The starting design is a nanobody of 121 residues that sits against a largely helical surface of a PerC family transcriptional regulator from Escherichia coli. Every complex described here is a model, and every binding outcome is a prediction drawn from those models, not a measurement.

Target sequence: MSTQKRRLEAVEDLIALKLEVAGCWRRASARWLTVMGEADITDAQREWLLRRREYCMSQIMPPGKVNSEK

Starting design: QVQLVESGGGSVQAGGSLRLSCAASGVTLSEYVTGWFRQAPGKQREFVAAIWPGSGRIYYADSVKGRFTITRDNAKNTMYLQMDSLKPEDTAVYYCNAFTTSVDSPNPQYWGQGTQVTVSS

The two are predicted to dock like this:
């Protein structure tokens, strides 16, 4: 039933990979934005980049802990 | 259930060689960005080498280019790091890693437990 994800094509970028591995998700999101501005990005790659930036932001811990229990 | 198991670490004299292996289960390595990172005592973990899914493009850290070779055997679902011309600066715990290019995976990456490499002068 699900639609094949053929509209998404991952983009290779070592700088972004290293940032994500280090847990530097906000910096990785910014790096992916820079990558999106490069020539030769296809529509499928651009969609992946937009989604990957959202994914990076979803991995960020909130600044400071919300003291909902403590 | 995902498991990455490193092996092949040990002690060697400078100029020597070692070959590390990373056997995977629960994931198909060819579908992930797969590679090696290392961490020396008191230092941050650093990138060593990686292979991208699909394209198979390979990247190396500048400090290891020409000395290390990463390969992947898809039939065995195993990744290797051949380390030649080893230097004391290569002394570290080496970790294999599988990193998803998915945009909605709950777990972005999987790590092995590490294997120690010690290079004596």
């Amino acid at each position: 039933m699900s639609t094949q994800k053929r509209r998404l094509e991952a983009v290779e970028d070592l700088i972004a990979l290293k940032l994500e591995v280090a847990g530097c998700w906000r910096r990785a999101s910014a790096r992916w934005l820079t990558v999106m501005g490069e020539a030769d990005i296809t529509d499928a790659q651009r969609e992946w980049l937009l989604r990957r930036r959202e994914y990076c932001m979803s991995q960020i811990m909130p600044p400071g802990k919300v003291n909902s229990e403590k | 259930q995902v498991q990455l198991v490193e092996s092949g670490g040990g002690s060697v004299q400078a100029g020597g060689s070692l070959r590390l292996s990373c056997a995977a289960s629960g994931v198909t390595l060819s579908e992930y960005v797969t590679g090696w990172f290392r961490q020396a005592p008191g230092k941050q973990r650093e990138f060593v080498a990686a292979i991208w899914p699909g394209s198979g493009r390979i990247y190396y850290a500048d400090s290891v280019k020409g000395r290390f070779t990463i390969t992947r055997d898809n039939a065995k679902n195993t990744m290797y790091l051949q380390m030649d011309s080893l230097k004391p600066e290569d002394t570290a715990v080496y970790y294999c890693n599988a990193f998803t290019t998915s945009v909605d995976s709950p777990n972005p990456q999987y790590w092995g437990q590490g294997t120690q490499v010690t290079v004596s002068s």

Numbering runs sequentially along each chain, not by an antibody scheme. The binder's CDR2 lies along a target loop at Glu12 and Asp13. Its Val33 in CDR1 and its framework residues Phe37, Phe47 and Trp111 cover the adjoining target helix at Leu14, Leu17, Lys18 and Val21. CDR3 reaches across to a second helix, where it makes backbone hydrogen bonds with the target's Trp48, Arg52 and Tyr55.

Round 1 pairs P53L with P108L, and computed binding goes down. Binder position 53 has no stable contact with either side chain. In CDR3, Leu108 keeps the proline's packing against the target's Trp25 and Tyr55 and adds Arg52, while new contacts appear elsewhere, including a salt bridge from binder Asp104 to target Arg51. These gains do not explain the decline. Proline restricts the backbone, so replacing either one may loosen a loop. The starting design stays.

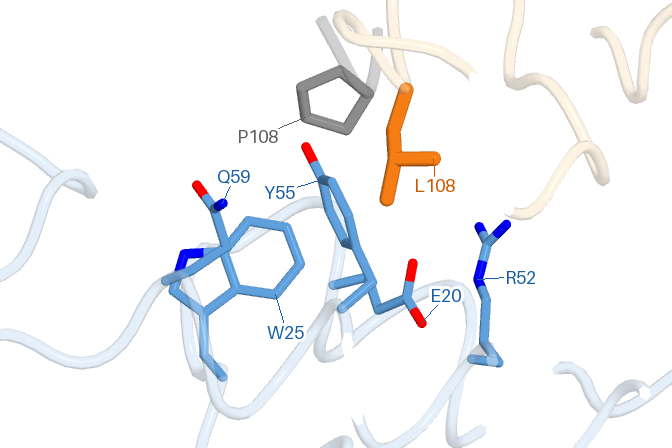
P108L, with the old side chain in gray, the new one in orange, and target residues Glu20, Trp25, Arg52, Tyr55 and Gln59 in blue. These views use one predicted model apiece and draw its polar contacts as dashes; some don't hold up in repeat predictions, and the text doesn't count them.

Round 2 makes S105A, which outperforms the starting design in silico and becomes the best design so far. Serine and alanine at this CDR3 position make the same backbone hydrogen bond to the target's Tyr55. The hydroxyl appears dispensable, but the contacts do not show why losing it helps.

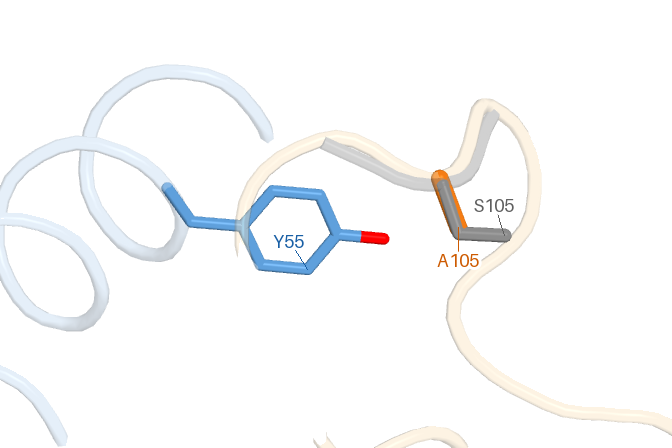
S105A beside the target's Tyr55.

With W52Y and D104S in round 3, computed binding goes up, and both are carried forward. In CDR2, Trp52 lies against the target's Glu12, Asp13, Leu14 and Leu17, whereas the smaller Tyr52 keeps only Glu12 and Leu17. In CDR3, Asp104 grazes the target's Arg51 and Tyr55, and Ser104 grazes just Tyr55. Neither mutation can be credited alone, and the reduced contact offers no clear reason for the gain.

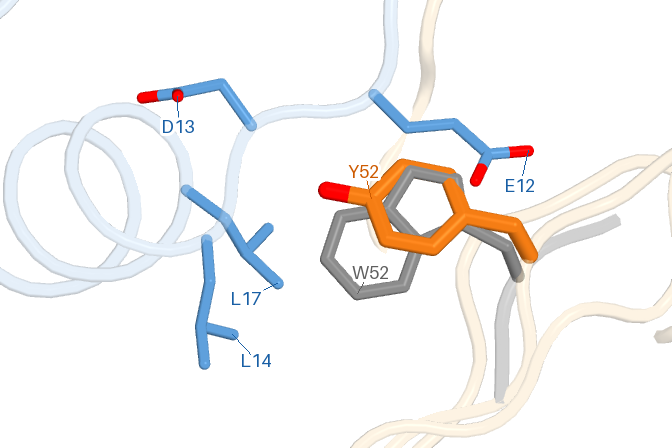
W52Y with target residues Glu12, Asp13, Leu14 and Leu17.

Round 4 tries S55K, and computed binding holds about level. Ser55 in CDR2 hydrogen-bonds to the target's Glu12, while lysine finds no lasting partner despite the acid nearby. That bond seems to count for little by itself. Serine is retained.

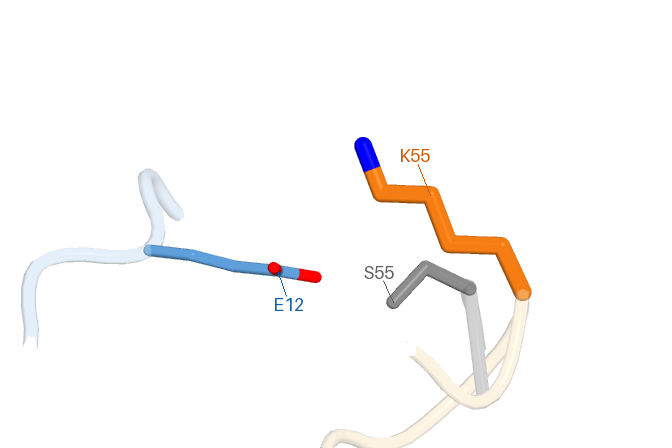
S55K near the target's Glu12.

In round 5, Y52T underperforms the best design so far by a wide margin in silico. The binder's Tyr52 rests on the target's Glu12 and Leu17, but with threonine the model cannot place the nanobody reliably. A short, branched side chain probably cannot cover the same surface as a ring.

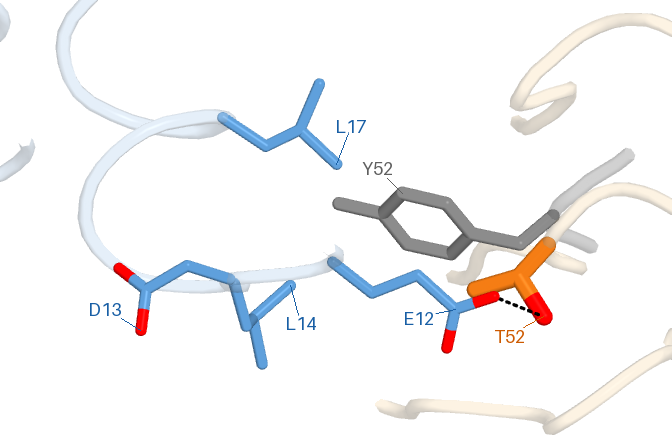
Y52T with target residues Glu12, Asp13, Leu14 and Leu17.

Round 6 brings Y52N, and computed binding goes down sharply. Again no dependable pose emerges. Asparagine can hydrogen-bond, but it offers little nonpolar surface to replace the tyrosine's packing on the target's Leu17. Tyr52 stays.

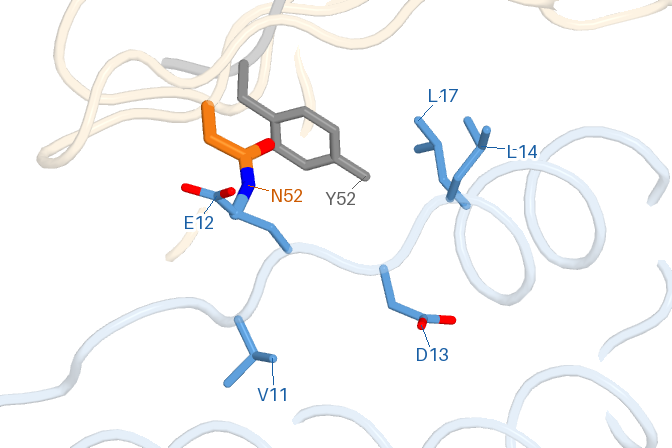
Y52N alongside the target's Val11 to Leu14 and Leu17.

S102L, in round 7, underperforms in silico and is set aside. The backbone hydrogen bond from this CDR3 position to the target's Arg52 survives, but the neighboring binder residue Thr101 loses its packing on target Ala10. Leucine gains no contact of its own, and its bulk may nudge the loop.

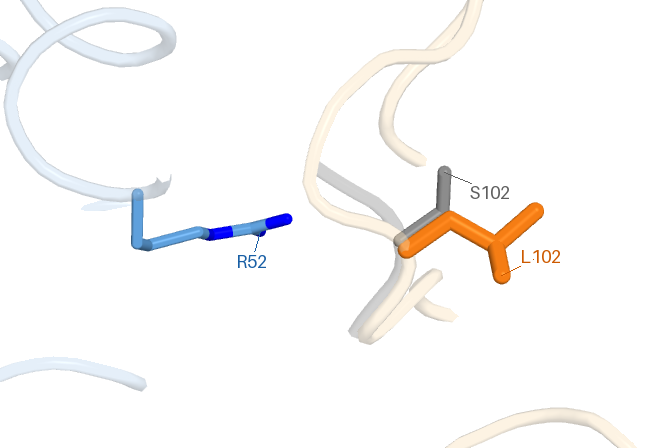
S102L beside the target's Arg52.

Computed binding goes down steeply in round 8 with P108N. The binder's Pro108 nestles against the target's Trp25 and Tyr55, while asparagine keeps only Tyr55. A flexible, polar residue is likely a poor substitute for a rigid, nonpolar ring between these aromatics. Proline is kept.

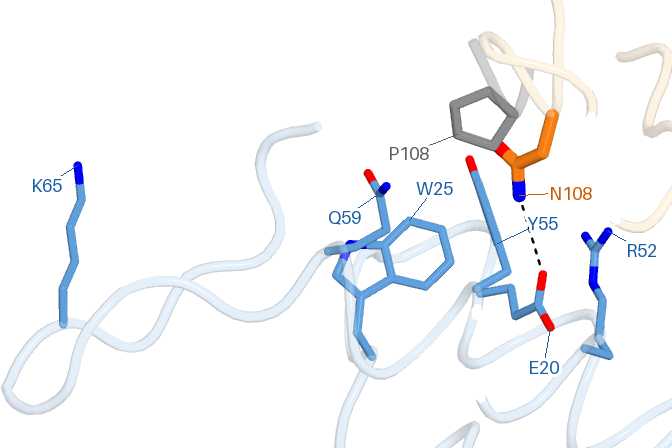
P108N among target residues including Trp25, Arg52, Tyr55 and Gln59.

Round 9 tests Y52Q, which heavily underperforms in silico and is dropped. The model settles on no reliable arrangement. Glutamine reaches farther than asparagine, so length alone does not appear to replace the flat ring lying on the target's Glu12 and Leu17.

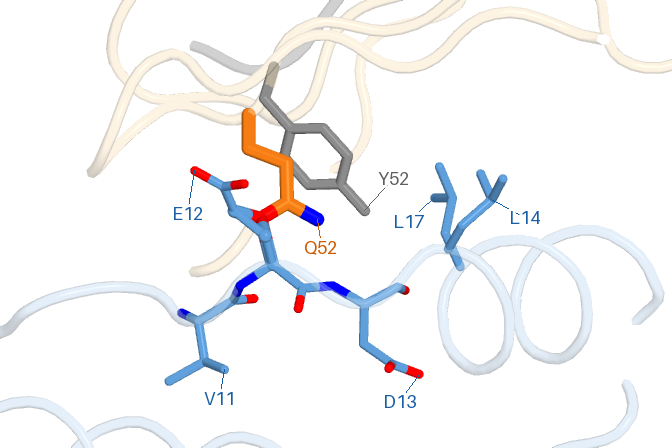
Y52Q alongside the target's Val11 to Leu14 and Leu17.

Round 10 introduces F99L, and computed binding goes up, making this the best design so far. Phe99 in CDR3 touches the target's Leu17, Glu20 and Val21, while leucine touches only Glu20. Elsewhere, binder Tyr52 gains a hydrogen bond to the backbone of target Asp13, and binder Pro108 reaches target Gln59. A smaller hydrophobic side chain may let the loops on either side seat more closely.

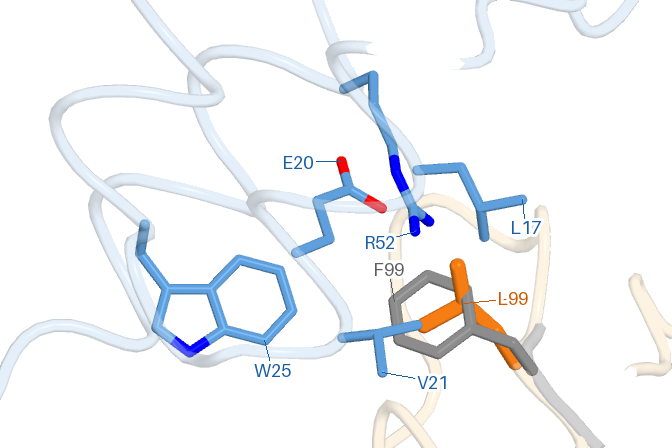
F99L with target residues Leu17, Glu20, Val21, Trp25 and Arg52.

Round 11 combines R57Y and T101F, and the pair underperforms in silico. By now Arg57 in CDR2 forms a salt bridge with the target's Glu12, which tyrosine only brushes. Binder Tyr59 also loses a hydrogen bond to Glu12 and picks up packing on target Asp13. In CDR3, Phe101 keeps the threonine's contact with target Ala10 but trades the backbone hydrogen bond to Trp48 for packing. Lost polar bonds at either site could be responsible, and neither mutation is kept.

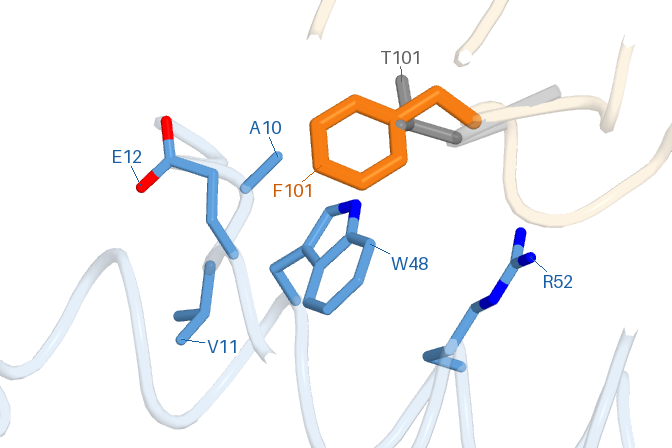
T101F with target residues Ala10, Val11, Glu12, Trp48 and Arg52.

Y52R follows in round 12, and computed binding goes down. Arginine packs against the target's Glu12 and forms a salt bridge with it, but gives up the tyrosine's contact with Leu17 and its bond to the Asp13 backbone. Binder Ser55 loses its bond to Glu12 too. Charge pairing may explain why arginine fares better than the neutral polar replacements, yet it does not seem to make up for the ring. Tyrosine remains.

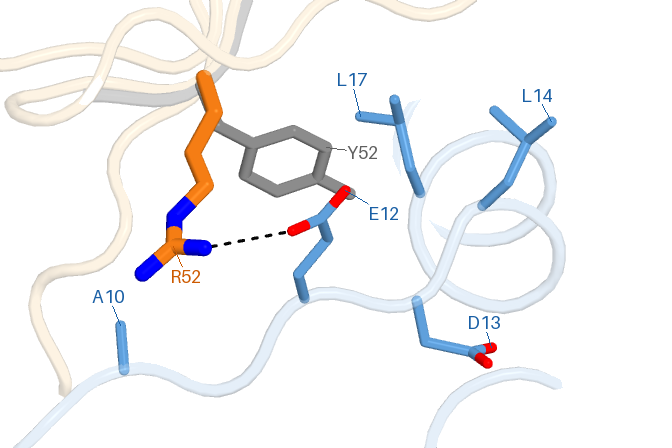
Y52R with target residues Ala10, Glu12, Asp13, Leu14 and Leu17.

In round 13, L99D greatly underperforms in silico and is discarded. The binder's Leu99 lies against the target's Glu20, and the aspartate variant has no trustworthy pose. Placing one carboxylate beside another, near the target's nonpolar Leu17 and Val21, plausibly brings both repulsion and a cost for shedding water.

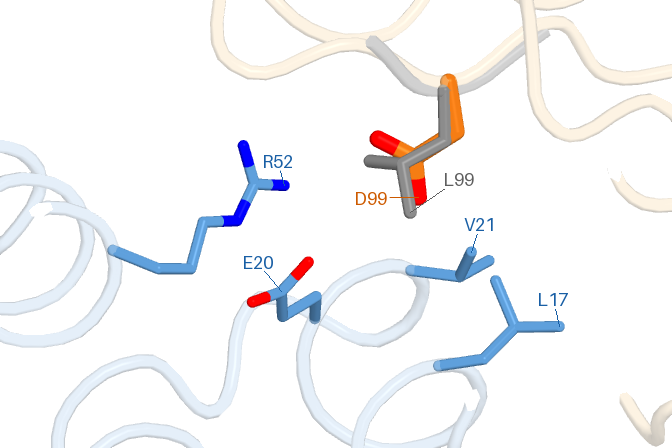
L99D laid onto the earlier design's pose, with target residues Leu17, Glu20, Val21 and Arg52.

Round 14 makes S55R and V103Y together, and computed binding goes down. Arg55 loses the serine's hydrogen bond to the target's Glu12 and forms nothing stable in its place. In CDR3, Val103 packs against the target's Arg51 and Arg52, whereas tyrosine keeps Arg51 and exchanges Arg52 for Leu8. Since lysine was tolerated at binder position 55, the bulky tyrosine is a reasonable suspect, though the effects are not separated. Both are dropped.

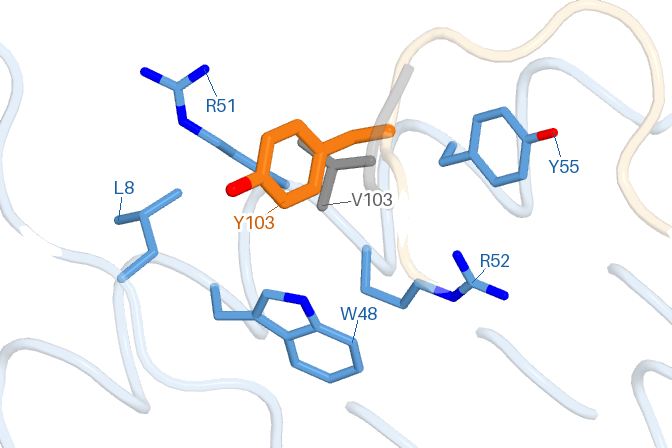
V103Y with target residues Leu8, Trp48, Arg51, Arg52 and Tyr55.

With S104G in round 15, computed binding is essentially unchanged. Glycine, like serine, only skims the target's Tyr55, suggesting that this binder side chain contributes little. The best design so far keeps its serine.

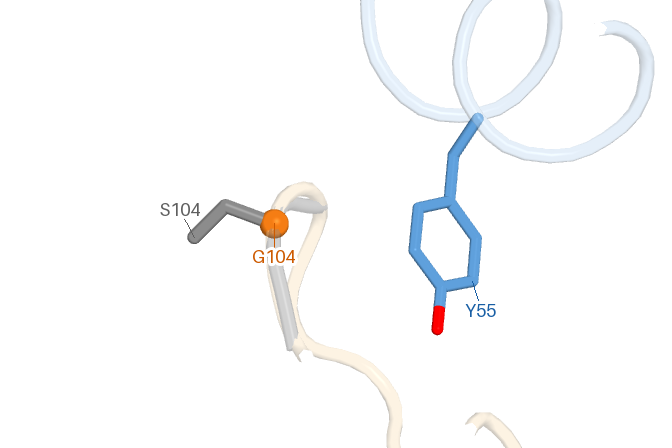
S104G near the target's Tyr55.

Round 16 tries S104N, which performs about the same in silico and is not adopted. Asparagine makes the same glancing contact with the target's Tyr55, and binder Val103 slips off target Arg52 without evident cost. Position 104 behaves like a tolerant edge of the interface.

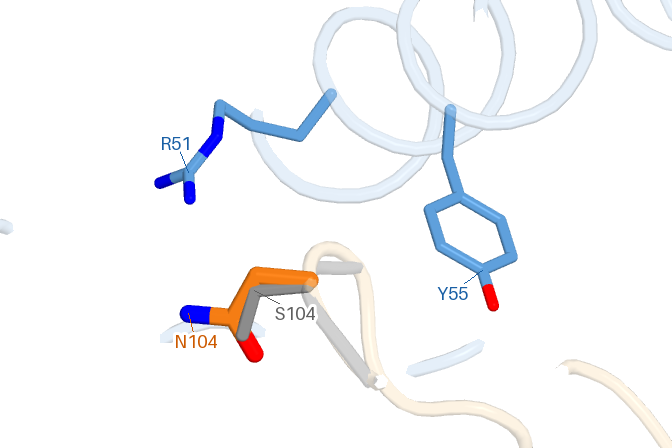
S104N near the target's Arg51 and Tyr55.

R57N, in round 17, leaves computed binding roughly where it was. Asparagine still packs on the target's Glu12 and replaces the salt bridge with a hydrogen bond. A neutral donor therefore seems to serve as well as a positive charge, although the binder keeps Arg57.

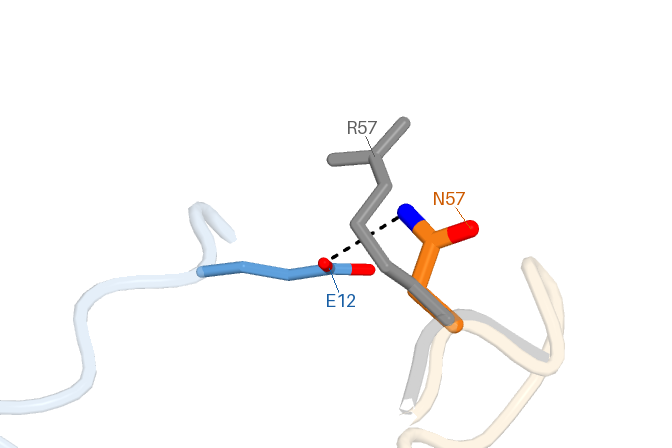
R57N beside the target's Glu12.

Round 18 pairs N97R with Q109K, and computed binding goes down dramatically. In the best design so far, CDR3's Asn97 lightly touches the target's Val21, while Gln109 packs on that valine and hydrogen-bonds to its backbone. The variant cannot be positioned with confidence. Long, charged side chains may be hard to accommodate around this nonpolar spot, but either mutation could be the cause, and neither is kept.

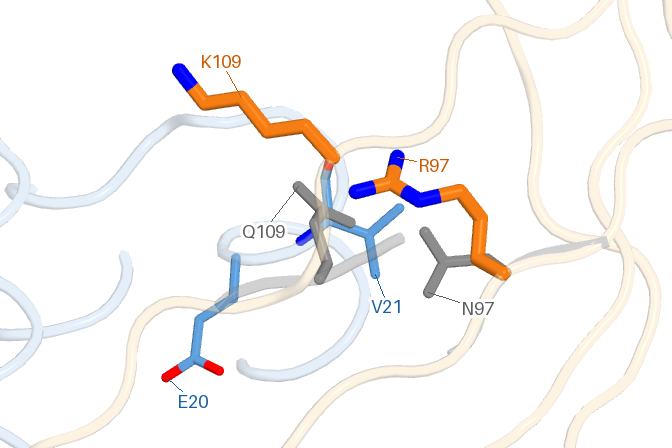
N97R and Q109K laid onto the earlier design's pose, with the target's Glu20 and Val21.

The best design overall is the one from round 10, carrying W52Y, F99L, D104S and S105A. It far outperforms the starting design in silico, and its interface is predicted with confidence.

Final design: QVQLVESGGGSVQAGGSLRLSCAASGVTLSEYVTGWFRQAPGKQREFVAAIYPGSGRIYYADSVKGRFTITRDNAKNTMYLQMDSLKPEDTAVYYCNALTTSVSAPNPQYWGQGTQVTVSS

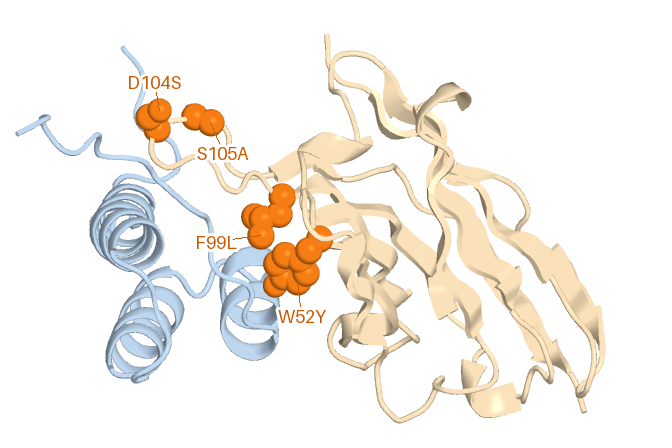
The whole final complex, with the target in pale blue, the binder in pale orange, and side chains that differ from the start as orange spheres.

For this target, the predictions favor an aromatic residue at binder position 52, with tyrosine spanning the target's Glu12 and Leu17 and bonding to the Asp13 backbone. They favor leucine over phenylalanine at 99, beside target Glu20, and proline at 108, against target Trp25 and Tyr55. The binder's Val33, Phe37, Phe47 and Trp111 cover the target helix from Leu14 to Val21, though none is varied here.

Along CDR3, the models favor compact residues such as Ser102 and Ala105, whose backbones bond to the target's Arg52 and Tyr55. Binder position 57 accepts either arginine or asparagine facing target Glu12, while 55 and 104 allow some variation. The predictions argue against nonaromatic polar or charged residues at binder position 52, an acid at 99, added bulk at 102, asparagine at 108, and positive charges placed together at 97 and 109.